A binder for this site on an Actinomycetota thioredoxin has to cope with grease and charge side by side. An exposed tryptophan and a run of nonpolar loop residues lie next to arginines, lysines and acids, so covering the first group risks burying the second without partners. The binder here is an antibody Fv.

Target sequence: MIELDAGTFEAAISDGPLLVDFWAPWCRPCKALEPILAELEATVPVAKLNVDDHPGLAARFDVLSIPTVTLFANGEPVSSLLGIRPKAHFTDWLTEVLPAAQVDADS

Starting Fv: VH: QVQLVQSGAEVKKPGASVKVSCKASGYTFTKLLAHWVRQAPGQGLEWMGEIHPRNGVTNYNEKFNTRVTMTRDTSTSTVYMELSSLRSEDTAVYYCVLLYTDESDDLDDYWGQGTTVTVSS VL: DIQLTQSPSFLSASVGDRVTITCSASTSIYAIEWYQQKPGKAPKLLIYTTSYLMSGVPSRFSGSGSGTEFTLTISSLQPEDFATYYCHQLQLYTSTFGQGTKLEIK

Folding the sequences together gives this model.
């Protein structure tokens, strides 16, 4: 799972669909979510952004609680899930939102 | 092996200020979040605010926002909480709390021993 | 600001009892923590992320809940469990404790 920073963020979200995990080192639920997101990498690329290091990016996308997982496509946020959740919830969510994100990428 | 040592008890008069220190050892100071929590005699826990030791960014409970200042010194691995314009209701035990998760998924919640501040005329 | 209200504020029970403490949030929140505090001691974290037990915490403790309602359950109360219990939430930029639940011997 790639860690993003202010210099790599825009390029990473400008390509095809990307999940971004907004997290912090002191966040216990964030650590518990990591193995679930690692499994999701088989379905869609996943990256992480440390909100302690990049509070401006967190604010830009209205991240007020962590973990927050946001699906990006073509430089724009498509949808977000908040909090630790079972893998099935993420796969169900992606089933609903990923087709729209992939259609835009194909254009 | 993480140790938190707070400064000693203080007796203050109303209107004075107090500055409590919390020295941390045995971990990477810049990868944590520090909180200050107080407890008046016979009362519950009250969150006062937080400081991120890496960059010094603070967020205060609105109740204390005009009277509290939190700072850190990364060279000594120490965080500070200063409370000004003391009142009798500020009599409490003041705890520093360090939140840390490392790469091994060890989840730790470290509380200092507490610093008793007594405000009396 | 998020407020946490515990119920009950005071609970009298006997060794062996099953006890449940409720924590209600003023708005939907994502997870809570539970602390135990004995007189003269700093609080001890028991449960994080709503339901995960800290290492060394007996399995008689459990947590559950979501949204605005969370519970701490002790399945068979032991003498060392008489203490004050606090729920706690931590979000970016803010943290809140419940008012506490004092658990005493009946």
């Amino acid at each position: 799972m790639i860690e993003l920073d202010a210099g790599t963020f825009e390029a990473a979200i400008s390509d095809g669909p990307l999940l971004v995990d907004f997290w912090a080192p002191w966040c216990r639920p964030c650590k518990a979510l990591e193995p679930i997101l690692a499994e999701l990498e088989a379905t869609v690329p996943v990256a992480k952004l440390n909100v302690d290091d990049h509070p401006g990016l967190a604010a830009r996308f209205d991240v007020l609680s962590i973990p927050t997982v946001t699906l990006f496509a073509n430089g724009e946020p498509v949808s977000s899930l908040l909090g630790i959740r079972p893998k099935a919830h993420f796969t169900d969510w992606l089933t609903e939102v990923l087709p729209a994100a992939q259609v835009d990428a194909d254009s | 092996q993480v140790q938190l040592v707070q400064s000693g008890a203080e007796v203050k008069k109303p209107g004075a200020s107090v500055k409590v220190s919390c020295k941390a050892s045995g971990y990477t100071f810049t990868k944590l979040l520090a909180h200050w929590v107080r407890q008046a005699p016979g009362q519950g826990l009250e969150w006062m605010g937080e400081i991120h030791p890496r960059n010094g960014v603070t967020n205060y409970n609105e109740k204390f926002n005009t009277r509290v200042t939190m700072t850190r010194d990364t060279s000594t691995s120490t965080v500070y909480m200063e409370l000004s314009s003391l009142r009798s209701e500020d009599t409490a035990v003041y705890y520093c709390v360090l939140l840390y998760t490392d790469e091994s998924d060890d989840l730790d919640d470290y509380w200092g021993q507490g610093t008793t501040v007594t405000v009396s005329s | 600001d998020i407020q946490l209200t515990q119920s009950p504020s005071f609970l009298s029970a006997s060794v062996g009892d099953r006890v449940t403490i409720t924590c209600s949030a003023s708005t939907s929140i994502y997870a809570i923590e539970w602390y135990q505090q004995k007189p003269g001691k700093a609080p001890k974290l028991l449960i994080y992320t709503t339901s995960y037990l800290m290492s060394g915490v007996p399995s008689r403790f459990s947590g559950s809940g979501s949204g605005t309602e969370f519970t701490l359950t002790i399945s068979s109360l032991q003498p060392e469990d008489f203490a004050t219990y606090y729920c706690h939430q931590l979000q970016l930029y803010t943290s809140t404790f419940g008012q506490g639940t004092k658990l005493e011997i009946k």

All structures and outcomes are computed, with each swap's effect inferred from how a prediction rates the interface, and nothing is measured. Numbering runs sequentially along each chain. Binder residues are labelled heavy or light, and unlabelled residues belong to the target.

At the start, heavy L33, light L90 and light L92 gather around the target's W26. The helical R28 pairs with light E33 and lies against heavy L107, light L45 and light Y48. Heavy H52 and heavy R54 engage D52 and D53, while light Y30 and light T49 cover G83 and I84. Each mutant is compared with the reference, the best design so far.

## Mutant 1: two tyrosines

Heavy H52Y with light L90Y is predicted to impair binding. In the reference, the histidine in CDR-H2 hydrogen-bonds to D52 and the leucine in CDR-L3 rests on W26. The mutant has no reliable pose, so its contacts cannot be read. Both new side chains are larger and may crowd the site, but either could be responsible. The starting design remains the reference.

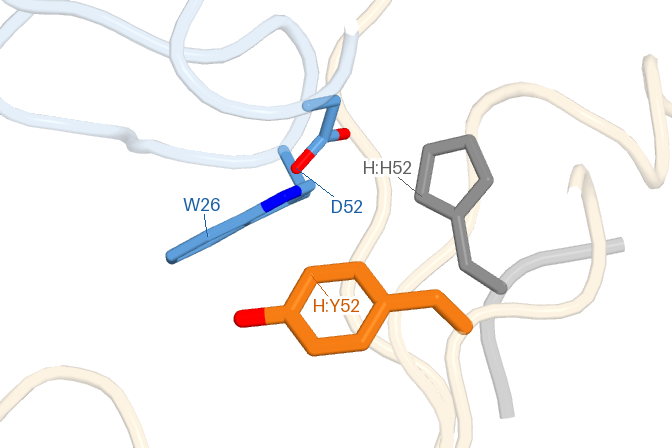
Heavy H52Y near target W26 and D52, with the old side chain in gray, the new one in orange and target residues in blue. Each close-up shows one of several predicted models, with close polar atoms joined by dashes; the text counts only contacts that most of the models share.

## Mutant 2: a glutamine and an aspartate

With heavy L99Q and light A31D, the modelled interaction gets stronger. The leucine in CDR-H3 only grazes W26 and R28, whereas the glutamine settles against R28, where a polar amide is reasonable company for a charge. In CDR-L1, the alanine has no consistent partner, but the longer aspartate reaches P29 and I84. That contact is packing, with no salt bridge involved. Either swap may supply the gain, and both are carried forward.

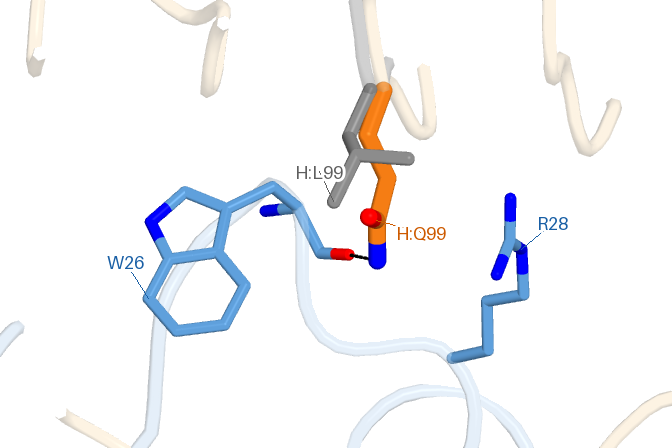
Heavy L99Q beside target W26 and R28.

## Mutant 3: phenylalanine and threonine

Light Y30F plus light E33T comes out behind in the prediction. Phenylalanine covers L82 and G83 just as tyrosine does. Threonine, short and neutral, cannot replace the glutamate's salt bridge to R28, and heavy Q99 also loses its hold on that arginine. New backbone hydrogen bonds, from heavy L107 to R28 and from light L92 to L64, do not make up the difference. The missing ion pair is the likelier cause, and neither swap is kept.

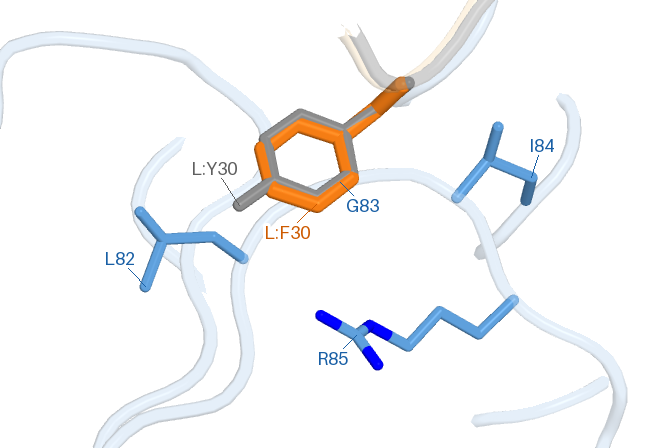
Light Y30F with target L82, G83, I84 and R85.

## Mutant 4: an isomer and an amide

Heavy L33I and heavy D108N leave predicted binding about where it was. Isoleucine in CDR-H1 presents a similar hydrocarbon surface to W26. Heavy position 108 only brushes R28 as either acid or amide, so its charge seems to contribute little. The reference stands.

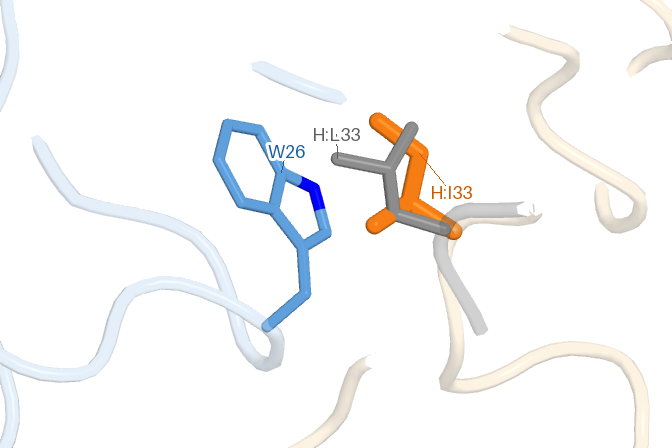
Heavy L33I next to target W26.

## Mutant 5: lysine and tyrosine

The combination of heavy T101K and light E33Y is far less likely to bind, by the model. The reference threonine in CDR-H3 lies close enough to hydrogen-bond to the backbone of P25, and the glutamate pairs with R28. No dependable pose emerges for the mutant. Plausibly a long cation fits poorly near the target's K31, while tyrosine adds bulk and leaves R28 without its countercharge. Both swaps are dropped.

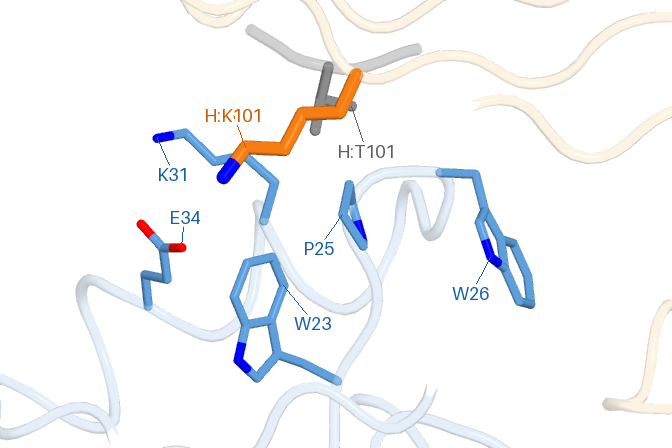
Heavy T101K among target W23, P25, W26, K31 and E34.

## Mutant 6: serine and arginine

Light Y48S together with light L92R makes the modelled interaction much weaker. The framework tyrosine normally flanks R28, and the leucine fills a nonpolar patch formed by W26, L64 and I66. The model cannot place this mutant with confidence. Stripping a ring from beside the arginine and pushing a charge into a greasy patch are both credible causes. The reference is unchanged.

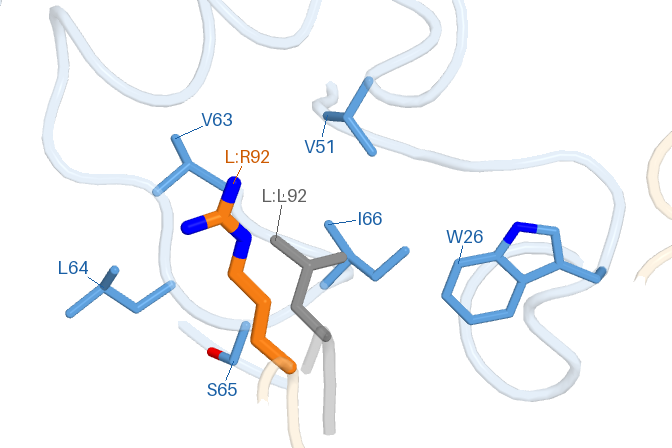
Light L92R, laid onto the earlier design's pose, with target W26, V51, V63, L64, S65 and I66.

## Mutant 7: glutamine and histidine

Light E33Q with light Y93H is predicted to bind worse. Glutamine keeps the glutamate's shape but not its charge, and it makes no lasting contact with R28. Histidine gives up the tyrosine's faint touch on V63 and L64. Elsewhere, heavy T101 loses its backbone-to-backbone bond with P25, light L45 leaves R28 and light Y52 leaves A32. Neither swap is kept, and the pattern suggests that light position 33 needs the charge itself.

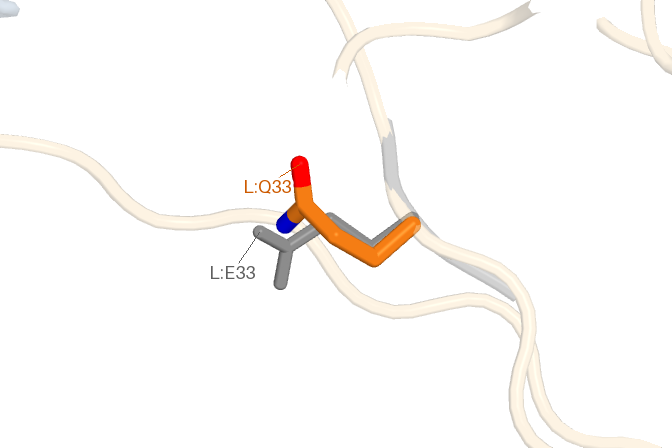
Light E33Q, with the old binder laid onto the new pose and no target residue close enough to draw.

## Mutant 8: two serines

Heavy L33S and light D31S fall far behind in the prediction. The heavy-chain serine still contacts W26, though it offers the indole much less nonpolar surface than leucine. The light-chain serine only skims P29 and I84, where aspartate sits snugly. Thinner packing at both places is a reasonable reading, although the contact changes alone look modest for so large a drop. Both are discarded.

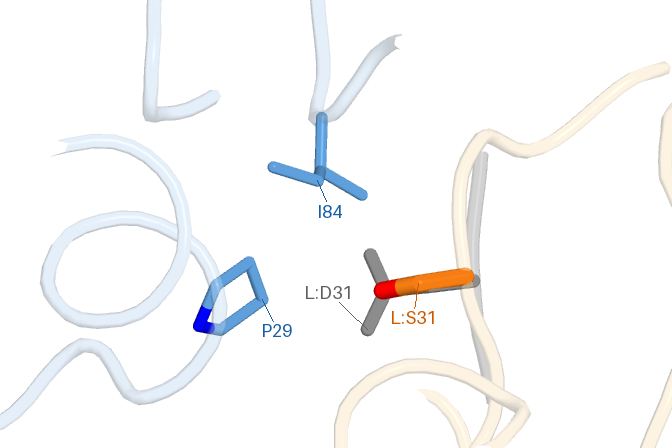
Light D31S facing target P29 and I84.

## Mutant 9: valine and glutamine

Light T49V plus light L90Q is predicted to improve binding. Valine replaces the threonine hydroxyl in CDR-L2 with a methyl, which suits the nonpolar P29 and I84, and its packing extends to R28. The glutamine only lightly touches W26 and R28, giving up the leucine's firmer contact with the tryptophan, but heavy Q99 now leans on that ring. The valine is the easier explanation, though it is not tested alone. Both swaps enter the reference.

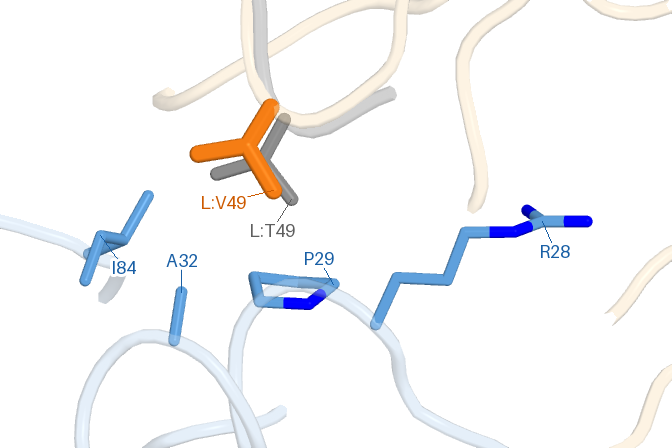
Light T49V with target R28, P29, A32 and I84.

## Mutant 10: lysine and serine

The prediction hardly moves for heavy R54K with light Q91S. Lysine preserves the salt bridge to D53, while giving up the arginine's packing there and its hydrogen bond to the D52 backbone. Serine loses a marginal contact with L64 and S65, and heavy T101 comes off R28. A positive charge may be most of what heavy position 54 needs. The reference stays.

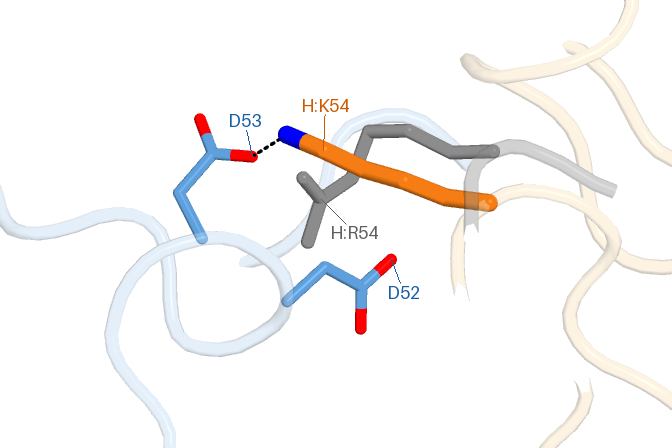
Heavy R54K opposite target D52 and D53.

## Mutant 11: glycine and leucine

With heavy D108G and light Y48L, the modelled interaction weakens. Leucine still lies against R28, but it lacks an aromatic face for the guanidinium. Heavy position 108 remains marginal to R28, although glycine could loosen CDR-H3. The losses appear elsewhere: heavy R54 packing on D53, light Y30 on G83, and the backbone bond from heavy D102 to K31. This suggests a small overall shift that cannot be assigned to one swap, and neither is kept.

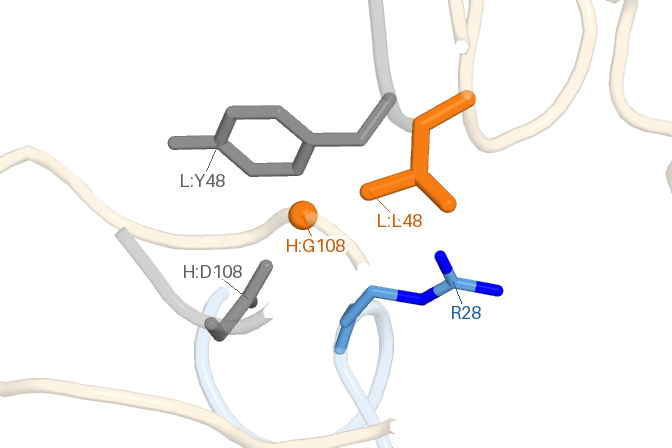
Light Y48L and heavy D108G around target R28.

## Mutant 12: glutamate and proline

Heavy D102E with light L92P comes out far ahead in the prediction. The new glutamate merely brushes P25, and the aspartate's backbone bond to K31 goes. Its neighbour, heavy E103, now packs on W23 and forms a salt bridge with K48, at the price of approaching the like-charged E34. Proline keeps the leucine's contacts with W26 and I66, lets go of L64, and may stiffen CDR-L3.

Heavy H52 loses its packing on W26, heavy R54 its packing on D53, and heavy Q99 a hydrogen bond to the W26 backbone. A repositioned CDR-H3 and a more rigid CDR-L3 could each outweigh these losses. The pair becomes part of the reference.

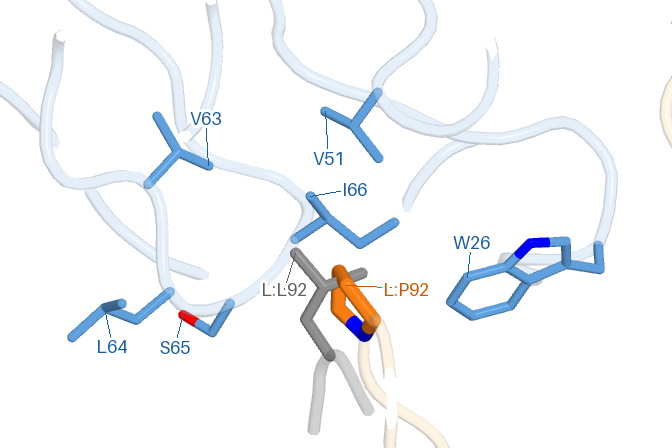
Light L92P with target W26, V51, V63, L64, S65 and I66.

## Mutant 13: asparagine and phenylalanine

Heavy S104N and light Y52F make no appreciable difference to predicted binding. Asparagine retains the serine's backbone hydrogen bond to K31 and adds one from its side chain. Either ring at light position 52 only grazes A32. Heavy T101 gains a backbone bond to N50 and packing on D52, but heavy E103 comes near another acid, E3, which may offset the gains. The reference is retained.

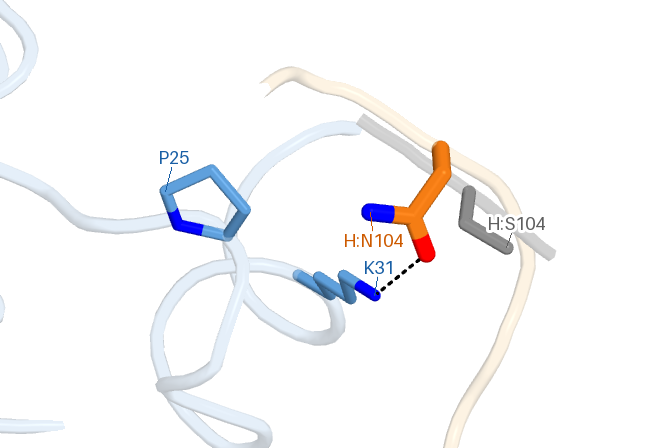
Heavy S104N near target P25 and K31.

## Mutant 14: tyrosine and leucine

The model makes heavy L33Y plus light Y30L less likely to bind. The new tyrosine still meets W26. In the current reference, light Y30 lies across L82, G83 and R85 and hydrogen-bonds to R85, whereas leucine abandons that stretch for S65. Light D31 and light V49 both lose I84, and heavy S104 loses its bond to K31.

Heavy H52 gains packing on P25 and a hydrogen bond to D52, though heavy E50 also approaches that acid. The light chain appears to have slipped off the loop around I84, and the swaps are dropped.

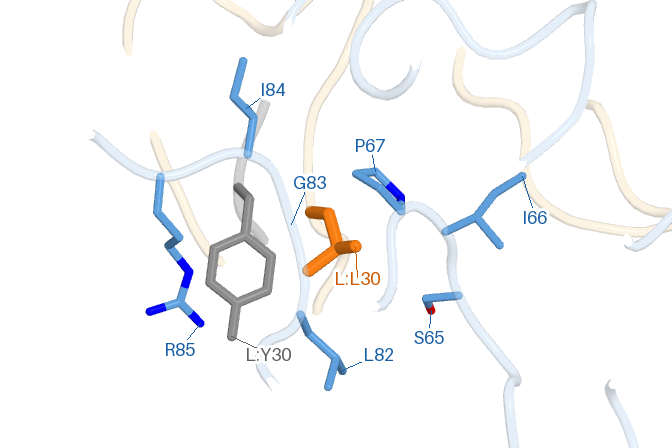
Light Y30L with target S65, I66, P67, L82, G83, I84 and R85.

## Mutant 15: phenylalanine and arginine

Heavy Y100F with light Y30R is predicted to bind worse. Heavy position 100 has only glancing contact with P25 and W26 with either ring. The arginine still reaches G83 and R85, but it loses L82 and replaces the hydrogen bond to R85 with a like-charge encounter. That is the probable cost, and new packing of heavy L107 on R28 and K31 does not cover it. Neither swap is carried forward.

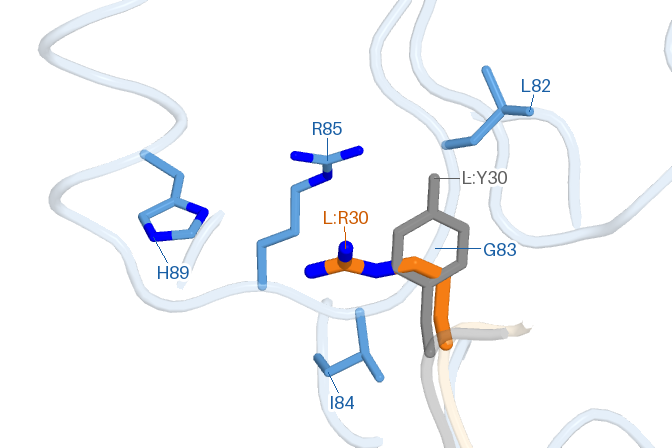
Light Y30R with target L82, G83, I84, R85 and H89.

## Mutant 16: isoleucine and leucine

Heavy L33I and heavy S104L are predicted to impair binding severely. Isoleucine stays on W26, as it does in mutant 4, which points suspicion at the leucine. It loses the serine's backbone bond to K31 and only brushes K31 and E34, poor partners for a hydrocarbon.

Heavy T101 gains packing on P25, but heavy E103 leaves W23 and K48, as well as the unfavourable E34. Since asparagine is tolerated at heavy position 104, this loop conformation may depend on a small polar residue there. The reference holds.

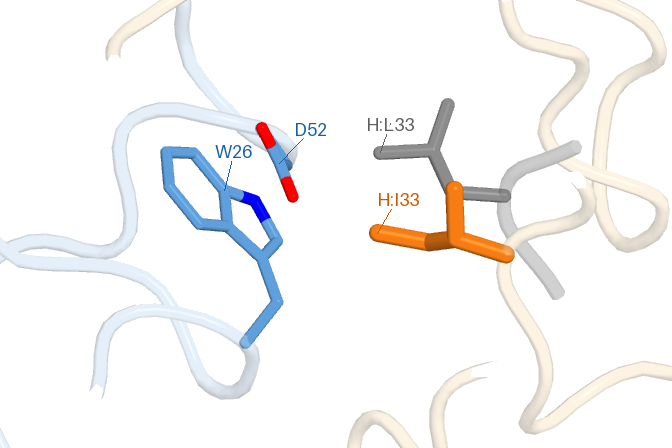
Heavy L33I with target W26 and D52.

## What the target wants

The best design is mutant 12, which is predicted to bind far better than the start and has a confidently modelled interface. It carries heavy L99Q and D102E, and light A31D, T49V, L90Q and L92P.

Its sequence is: VH: QVQLVQSGAEVKKPGASVKVSCKASGYTFTKLLAHWVRQAPGQGLEWMGEIHPRNGVTNYNEKFNTRVTMTRDTSTSTVYMELSSLRSEDTAVYYCVLQYTEESDDLDDYWGQGTTVTVSS VL: DIQLTQSPSFLSASVGDRVTITCSASTSIYDIEWYQQKPGKAPKLLIYVTSYLMSGVPSRFSGSGSGTEFTLTISSLQPEDFATYYCHQQQPYTSTFGQGTKLEIK

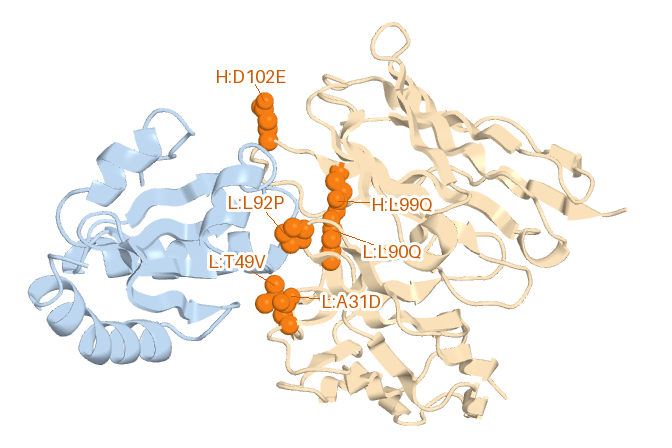
The whole final complex, with the target in pale blue, the binder in pale orange and side chains that differ from the start as orange spheres.

Because the swaps come in pairs, preferences at single positions are inferences. The predictions favor an interface built around the target's R28 and W26. The arginine is served by salt bridges from light E33 and heavy D109, with light L45, light Y48 and light V49 packed alongside. Every mutant that removes the acid at light 33 or the ring at light 48 falls behind. The tryptophan suits leucine or isoleucine at heavy 33 and a compact nonpolar residue such as proline at light 92, with glutamines at heavy 99 and light 90 completing its surroundings.

Around that core, the predictions favor light D31 and light V49 over P29 and I84, and tyrosine at light 30 along L82, G83 and R85. They also favor a cation at heavy 54 for D53, and a CDR-H3 that presents heavy E103 to W23 and K48, with serine or asparagine at heavy 104 beside K31.

The changes to avoid, by the model, are positive charges at light 30, light 92 or heavy 101, tyrosines crowded in at heavy 33, heavy 52 or light 90, serines that thin the packing at heavy 33 or light 31, and a greasy side chain at heavy 104.